Side-chain design of a minibinder against a DUF4333 protein

How can a small protein hold a surface where greasy side chains lie among charged ones? The site studied here, on a DUF4333 domain-containing protein from Microbacteriaceae, posed that problem: an exposed strand ran beside a helix, with leucine and valine close to glutamate and arginine. No binding was measured, and every structure and outcome below was computed.

Target sequence: MVGRTGRLLAAGVTAVASAAALAGCTVSASAERTVSPPRFEASVADALEQEVGQRPEVDCGTDDVELVEGNTVHCDIGAEGDTTVYDSTVEVRDVDGSRYSVRVEVAEQPKTP

Starting binder, 63 residues: PPPSDRVYLPLQLSDDDVRPNGRPYRATLIVSRAALERWARYGPDSGFARMLYRLYRKEEARQ

This is the structural model for those sequences.
């Protein structure tokens, strides 16, 4: 058995531009950690669908979302076939690598068109 | 002043898609008590409001 794969891939573990070899573990890589709007929207939609059996339509705009504790995004949340939507403030919490939690604060009144 | 205007509705996501050493993903919905009371009295005013009201009723039944 030839155990050489670990040596090459261990050196290749720094395939992330060998950032670990540069200035140690400063958080410059985490400053670039974002999630695409479709994936961020899915985080909210999946949670509701799992609990109540229906999937909301979530629109958080077109900008990537930074995975930083306390970051907030305004999202329009509604349902298919429905013109009434609610503004919601979605806060990123409990960031752990590419995983995170959300707190979704729903506006008291629906948006007016 | 009234006690609380915000109702917290915690959701537990499935662990099925969590990486082996990852943490469970969580979501918490925060809905105003005034909105919930309006929906209880007059009915939810949208499909999304209906989903939230159903979640609220489910959470009440668990307690």
């Amino acid at each position: 058995m030839v155990g050489r794969t670990g040596r090459l891939l261990a050196a290749g573990v720094t395939a992330v531009a060998s950032a670990a070899a540069l200035a140690g573990c400063t958080v410059s890589a985490s400053a670039e950690r974002t999630v695409s709007p479709p994936r961020f929207e899915a985080s909210v939609a999946d949670a509701l669908e799992q609990e109540v059996g229906q999937r909301p339509e979530v629109d958080c705009g077109t900008d990537d979302v930074e995975l930083v504790e306390g970051n907030t995004v305004h999202c329009d949340i509604g349902a298919e076939g429905d013109t009434t939507v609610y503004d919601s403030t979605v806060e990123v919490r409990d960031v752990d690598g590419s995983r995170y939690s959300v707190r979704v604060e729903v506006a008291e009144q629906p948006k007016t068109p | 002043p009234p006690p609380s205007d915000r109702v917290y509705l915690p959701l537990q996501l499935s662990d099925d898609d969590v990486r082996p050493n990852g943490r469970p993903y969580r979501a918490t919905l925060i809905v105003s008590r005034a909105a919930l009371e309006r929906w209880a009295r007059y009915g939810p005013d949208s499909g999304f409001a209906r989903m939230l009201y159903r979640l609220y009723r489910k959470e009440e039944a668990r307690q």

The binder paired its second strand with target Val102 to Val106 and laid its second helix alongside. Each round made several swaps in the best design so far, called the reference, which at first was the starting binder. Swapped residues always belong to the binder.

1. The first round made Arg26Tyr + Leu29Trp + Ala35Tyr. Arg26 had formed backbone hydrogen bonds with target Ser101 and Val102, Leu29 had rested on target Leu48 and Val104, and Ala35 had grazed target Glu108. The variant was predicted to engage the target about as tightly as the reference. Tyr26 kept the backbone bonds, Trp29 also reached target Val44, Ile77 and Val106, and Tyr35 bonded to the target backbone around Glu108. Binder Arg38 lost its hydrogen bonds, possibly offsetting these gains.

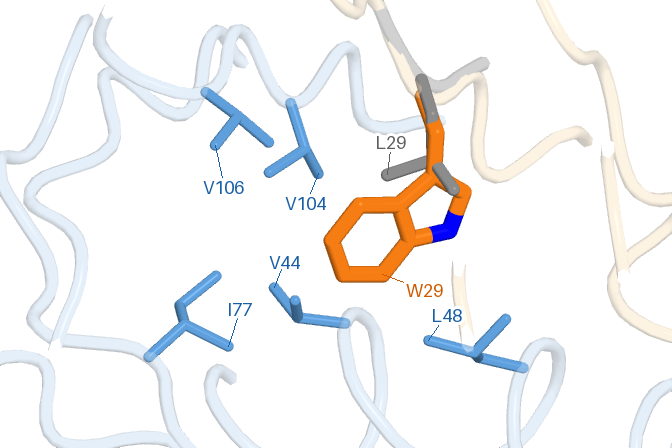
Leu29Trp beside target Val44, Leu48, Ile77, Val104 and Val106, with the old side chain gray, the new one orange and target residues blue. The close-ups each come from a single predicted structure, whose polar contacts are dashed; the text goes by what most predictions agree on, which may be fewer bonds.

2. Arg6Asp + Leu13Ile + Ala49Ile altered a salt bridge to target Glu105, a contact with target Ala47 and a light touch on target Tyr86, respectively. The modelled effect was reduced engagement. Ile49 settled against Tyr86, but Ile13 scarcely reached Ala47, and Asp6 put a negative charge beside Glu105. Trading attraction for repulsion was a plausible cause, though it was not tested alone.

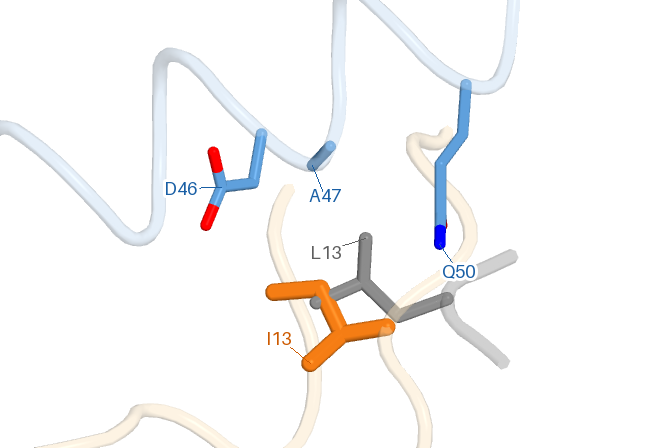
Leu13Ile near target Asp46, Ala47 and Gln50.

3. Met51Phe + Arg54Phe + Lys58Pro changed one face of the second helix. Met51 had lain across target Val52, Gln54, Arg55 and Pro56, Arg54 had touched Val52, and Lys58 had formed a salt bridge and a hydrogen bond with target Glu51. Predicted binding deteriorated sharply. Both phenylalanines touched only Val52, and Pro58 made no lasting contact. Rigid rings probably followed this surface less well than methionine, while proline removed the charge and may have disturbed the helix.

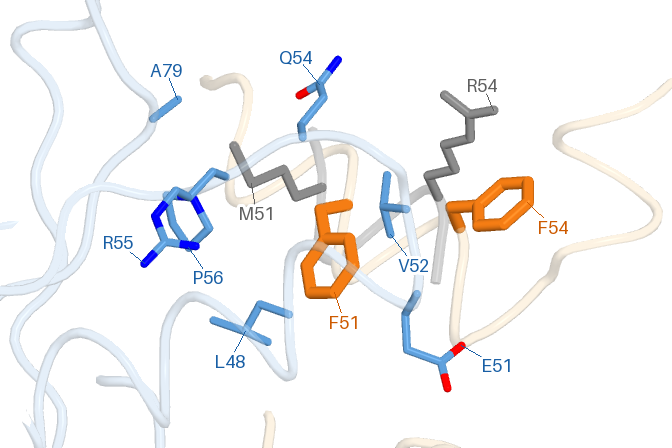
Met51Phe and Arg54Phe near target Glu51, Val52, Gln54, Arg55 and Pro56.

4. Arg26Thr + Trp39Arg replaced a strand-pairing residue and a tryptophan that had both leaned on and hydrogen-bonded to target Tyr86. In this variant, computed recognition of the target was poorer. Each new residue kept its predecessor's contacts, so those offered no clear explanation. Elsewhere, binder Leu52 lost touch with target Val106, perhaps reflecting altered helix packing.

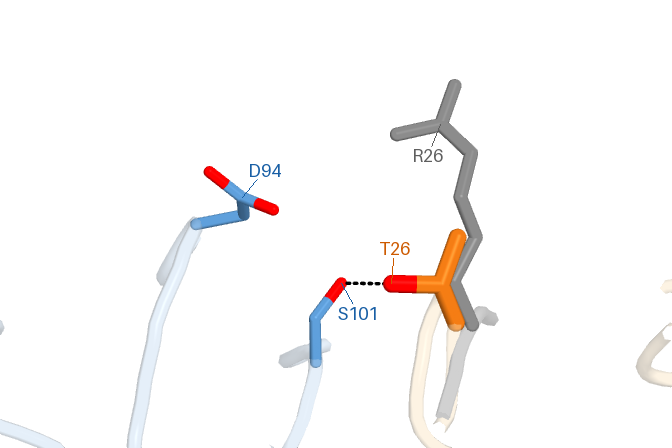
Arg26Thr near target Asp94 and Ser101.

5. Next came Ser32Asn + Phe48His + Leu55Phe. Ser32 had touched target Glu108, Phe48 had nestled among target Leu48, Ile77, Gly78, Tyr86 and Val106, and Leu55 had brushed the target helix. Predicted binding was greatly diminished, and the complex could not be modelled reliably. With no contacts to inspect, any explanation was tentative, but polar histidine would be costly to bury in so nonpolar a hollow.

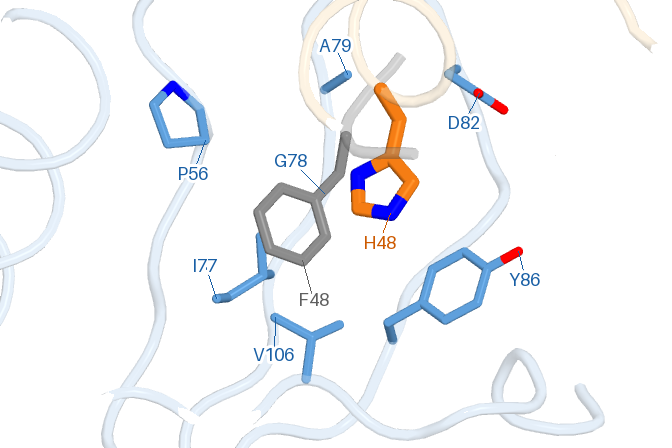
Phe48His among target Ile77, Gly78, Tyr86 and Val106.

6. Ala35Glu + Arg50Glu added acids where Ala35 had only skimmed target Glu108 and Arg50 had had no regular partner. The variant showed essentially unchanged binding in the prediction. Glu35 lay at the fringe of target Glu108 and Gln109, and Glu50 stayed clear. Both presumably remained in water, where charge is easily accommodated.

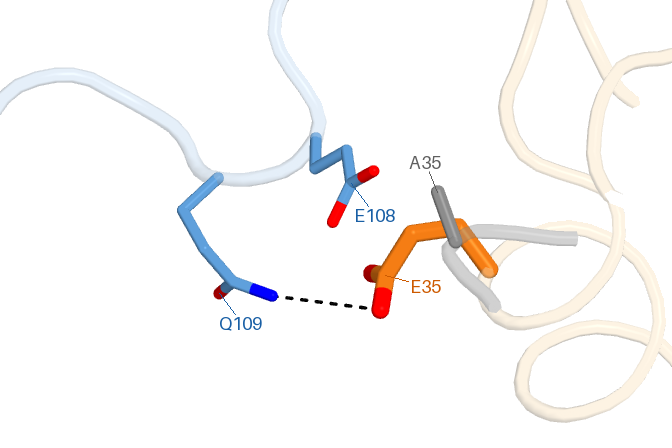
Ala35Glu beside target Glu108 and Gln109.

7. Ala35Val + Asp45Pro revisited the alanine near target Glu108 and replaced an aspartate hydrogen-bonded to target Tyr86. This binder was expected to hold the target about as tightly as the reference. Val35 rested on Glu108, while Pro45 gave up the hydrogen bond. An exposed bond competes with water, which may explain why it seemed dispensable.

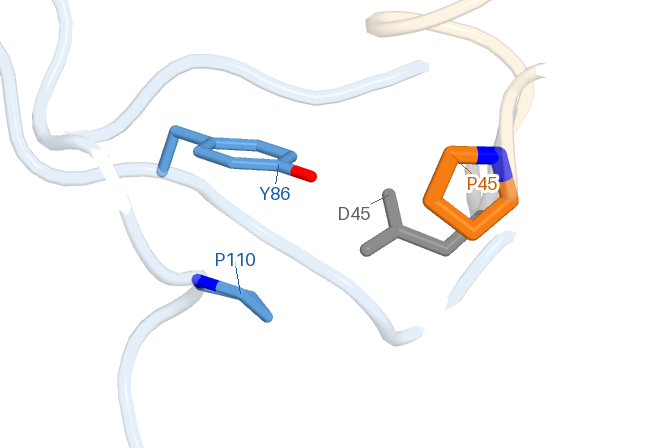
Asp45Pro near target Tyr86 and Pro110.

8. In Tyr25Phe + Arg26Ala + Asp45Asn, the old tyrosine had touched target Ser43 and Tyr100 to Val102, Arg26 had paired with the target strand, and Asp45 had bonded to target Tyr86. Computed engagement was comparable to the reference. Phe25 shifted toward target Asp96 and Arg99 while staying on Tyr100, and Asn45 lost the bond. Ala26 kept both backbone bonds, as might be expected of an interaction that uses no side-chain atoms.

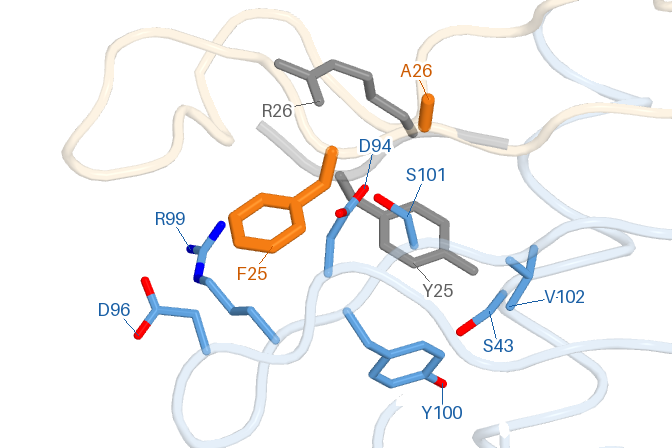
Tyr25Phe and Arg26Ala near target Ser43, Asp96, Arg99, Tyr100, Ser101 and Val102.

9. Leu13Phe + Ala49Ile enlarged a residue resting on target Ala47 and another just within reach of target Tyr86. Modelled binding deteriorated. Phe13 added target Ser43 and Ile49 pressed on Tyr86, but binder Leu11 and Leu29 lost target Glu51 and Leu48, respectively. The added bulk may have displaced neighbouring contacts. As in round 2, positions 13 and 49 changed together, so their effects could not be separated.

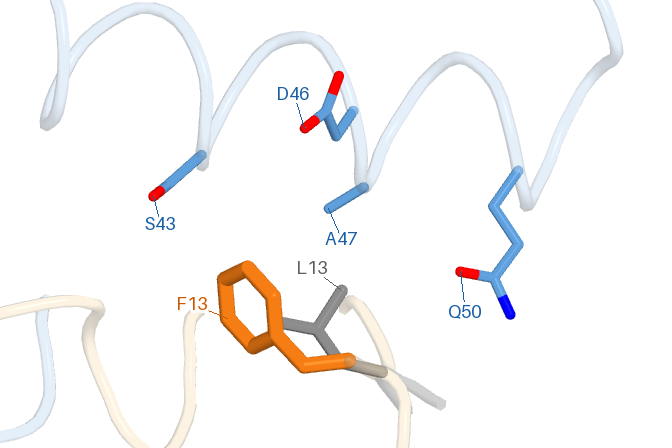
Leu13Phe near target Ser43, Asp46, Ala47 and Gln50.

10. Arg26Thr + Leu29Phe + Phe48Leu altered the strand-pairing arginine, the leucine on target Leu48 and Val104, and the ring in the hollow by target Ile77. Predicted recognition was better, and this variant became the reference. Thr26 kept the backbone bonds and Phe29 added target Val44. The binder's new Leu48 retained target Ile77, Gly78 and Tyr86, while binder Met51 gained target Leu48. Moving bulk from helix to strand may have improved the fit, and threonine suits strands, but no single swap could be credited.

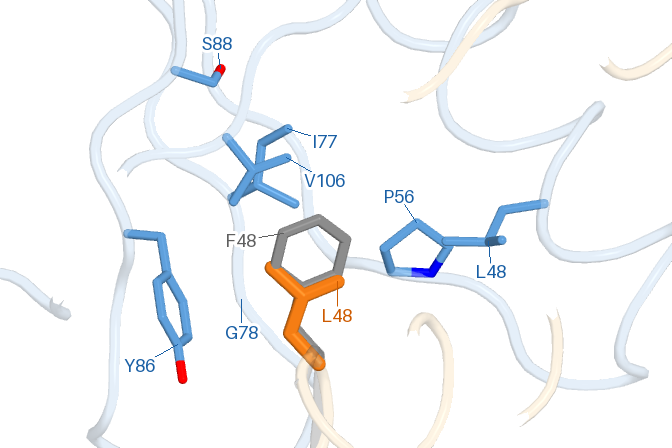
Phe48Leu among target Leu48, Ile77, Gly78, Tyr86 and Val106.

11. Leu52Asn + Lys58Glu, made in the new reference, replaced the leucine on target Val106 and the lysine paired with target Glu51. Computed binding was severely diminished. The binder shifted on the target, and neither new residue found a steady partner. Asparagine probably suited the nonpolar patch poorly, and glutamate would repel the acid that lysine had attracted.

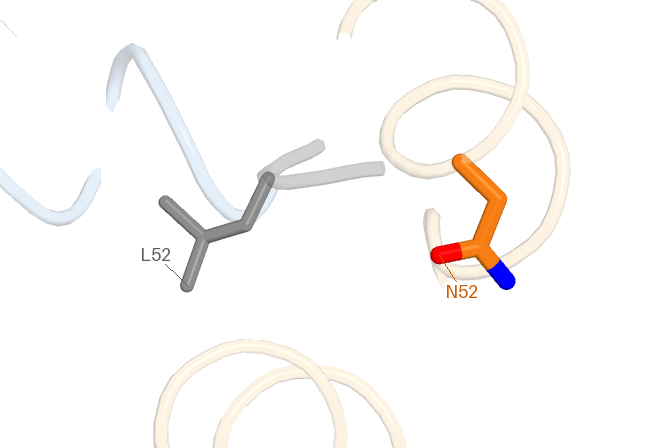
Leu52Asn, with the old binder laid onto the new pose and no target residue close enough to draw.

12. Leu11Glu + Leu52Phe changed one leucine lying on target Ala47, Leu48 and Glu51 and another on target Val106. The variant showed reduced binding in the model. Phe52 kept Val106 and added target Leu48, whereas Glu11 touched only the like-charged Glu51. Lost nonpolar cover and repulsion were likely causes, although crowding by Phe52 could not be excluded.

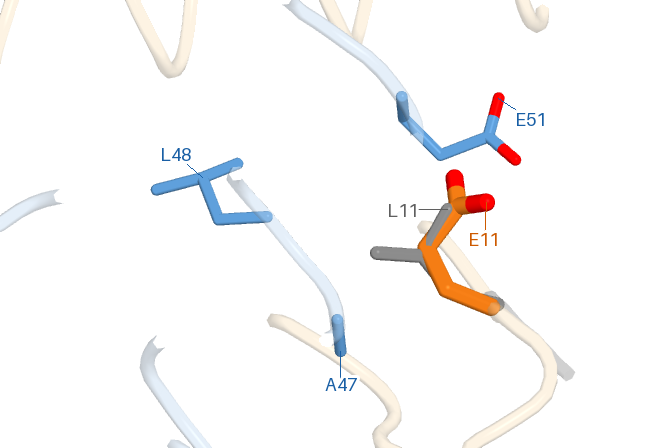
Leu11Glu beside target Ala47, Leu48 and Glu51.

13. Before Arg38Tyr + Ser46Thr, the arginine had bonded to the backbone of target Glu108, and the serine had touched target Thr84 and bonded to target Tyr86. The resulting binder was predicted to engage about as tightly as the reference. Tyr38 made no persistent contact, while Thr46 kept the hydroxyl bond and added packing on Tyr86. The arginine's bond therefore seemed minor, or easily compensated.

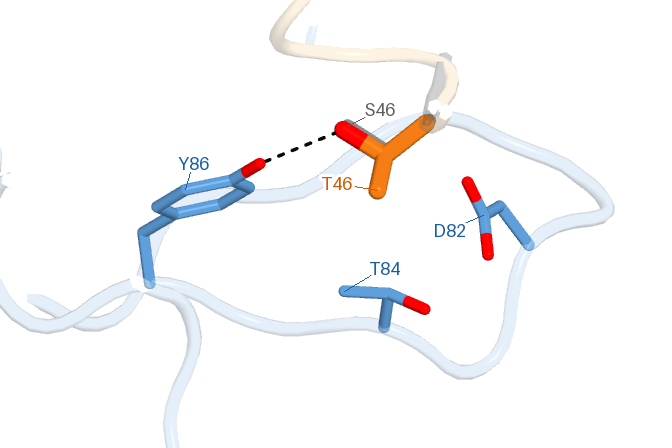
Ser46Thr near target Asp82, Thr84 and Tyr86.

14. Asp17Glu + Gly47Asn concerned a salt bridge to target Arg99 and a backbone hydrogen bond to target Asp82. The modelled effect on engagement was negligible. Glu17 preserved the bridge, and Asn47 kept its bond and added another to the backbone of target Glu80. At this exposed edge, the new bond may merely have replaced one to water.

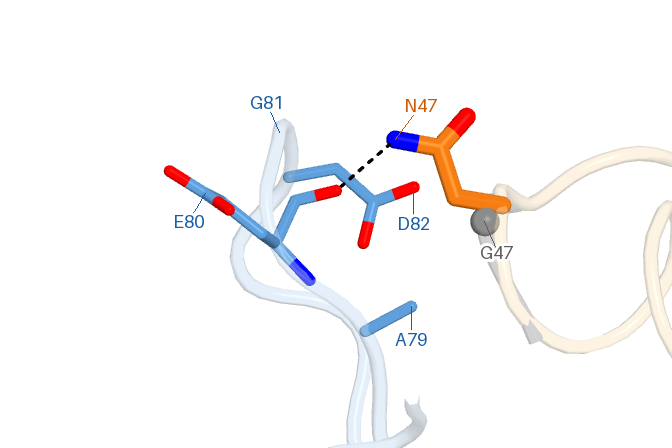
Gly47Asn beside target Ala79, Glu80, Gly81 and Asp82.

15. Of the residues replaced in Pro3Asp + Arg6Lys + Leu9Phe, only Arg6 had held a steady contact, its salt bridge to target Glu105. Predicted binding held steady. Lys6 kept the bridge, and the other two stayed off the target. Together with round 2, this suggested that positive charge mattered more at position 6 than the group carrying it.

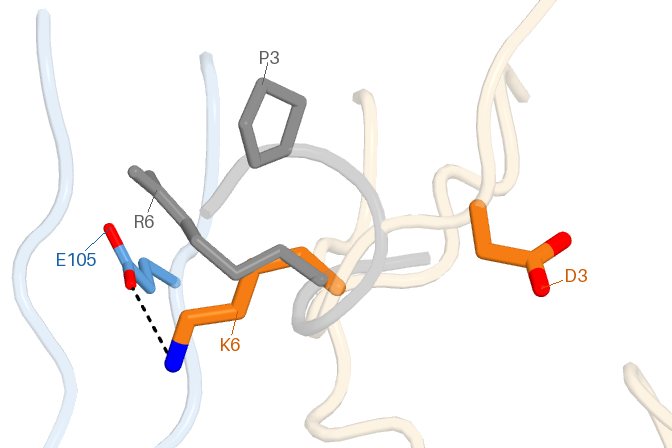
Arg6Lys and Pro3Asp, shown with target Glu105.

16. Leu11Ile + Arg19Leu replaced the leucine on target Ala47, Leu48 and Glu51 and an arginine salt-bridged to target Asp94. Computed recognition was better, and the variant became the reference. Ile11 kept the same partners, Leu19 touched Asp94 without a bridge, and binder Leu55 gained target Glu51. These contacts did little to explain the gain, though branched isoleucine may have steadied the first strand.

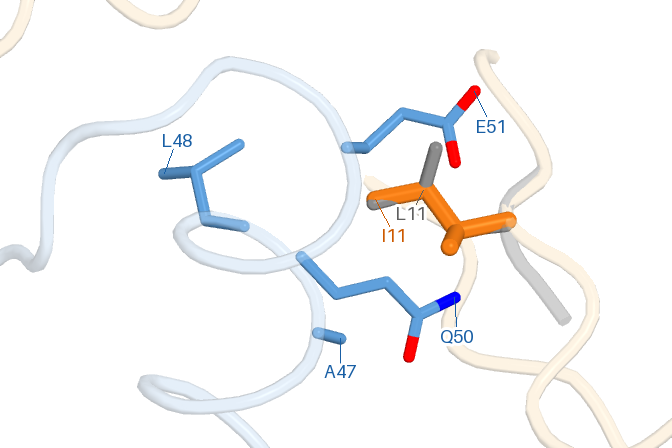
Leu11Ile against target Ala47, Leu48, Gln50 and Glu51.

17. Phe29Ser + Ala34Gln + Leu52Asn put polar groups where Phe29 had covered target Val44, Leu48 and Val104, Ala34 had grazed target Glu108, and Leu52 had met target Val106. Predicted binding was drastically diminished, with no trustworthy placement of the binder. Removing two nonpolar side chains probably undermined the core of the interface, and perhaps the binder's own fold.

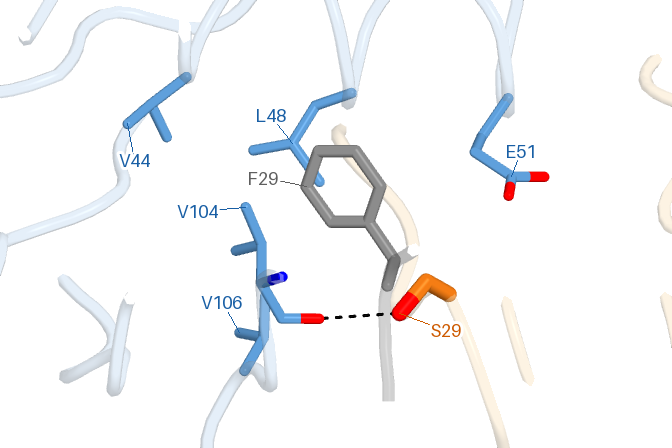
Phe29Ser near target Val44, Leu48, Glu51, Val104 and Val106.

The best design was that of round 16, carrying Leu11Ile + Arg19Leu + Arg26Thr + Leu29Phe + Phe48Leu. Its interface was modelled with confidence, and it was predicted to bind better than the starting binder.

Final sequence: PPPSDRVYLPIQLSDDDVLPNGRPYTATFIVSRAALERWARYGPDSGLARMLYRLYRKEEARQ

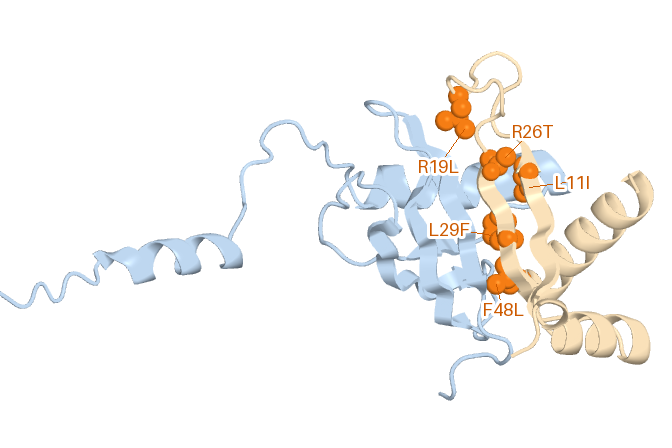
The whole final complex, with the target pale blue, the binder pale orange and side chains that differ from the start as orange spheres.

The predictions favored a binder that paired backbone at positions 26, 28 and 30 with target Ser101 to Val106 and covered the adjoining surface with nonpolar side chains. The preferred set was Ile11 on the target helix, Phe29 over target Val44, Leu48 and Val104, binder Leu48 against target Ile77 and Tyr86, flexible Met51 across target Val52 to Pro56, and Leu52 on target Val106. At the rim, they favored positive residues at binder positions 6 and 58, facing target Glu105 and Glu51. Binder positions 26, 35 and 45 accepted varied side chains.

Although no swap was tested alone, the predictions argued against polar residues at binder positions 11, 29, 48 and 52, acids facing the target's glutamates at 6, 11 and 58, and proline at 58. Added bulk at 49, 51 or 52 and changes to Leu13 also appeared only in poorer variants. Extra contacts were no guarantee of better predicted binding, and matching shape and polarity appeared to matter more.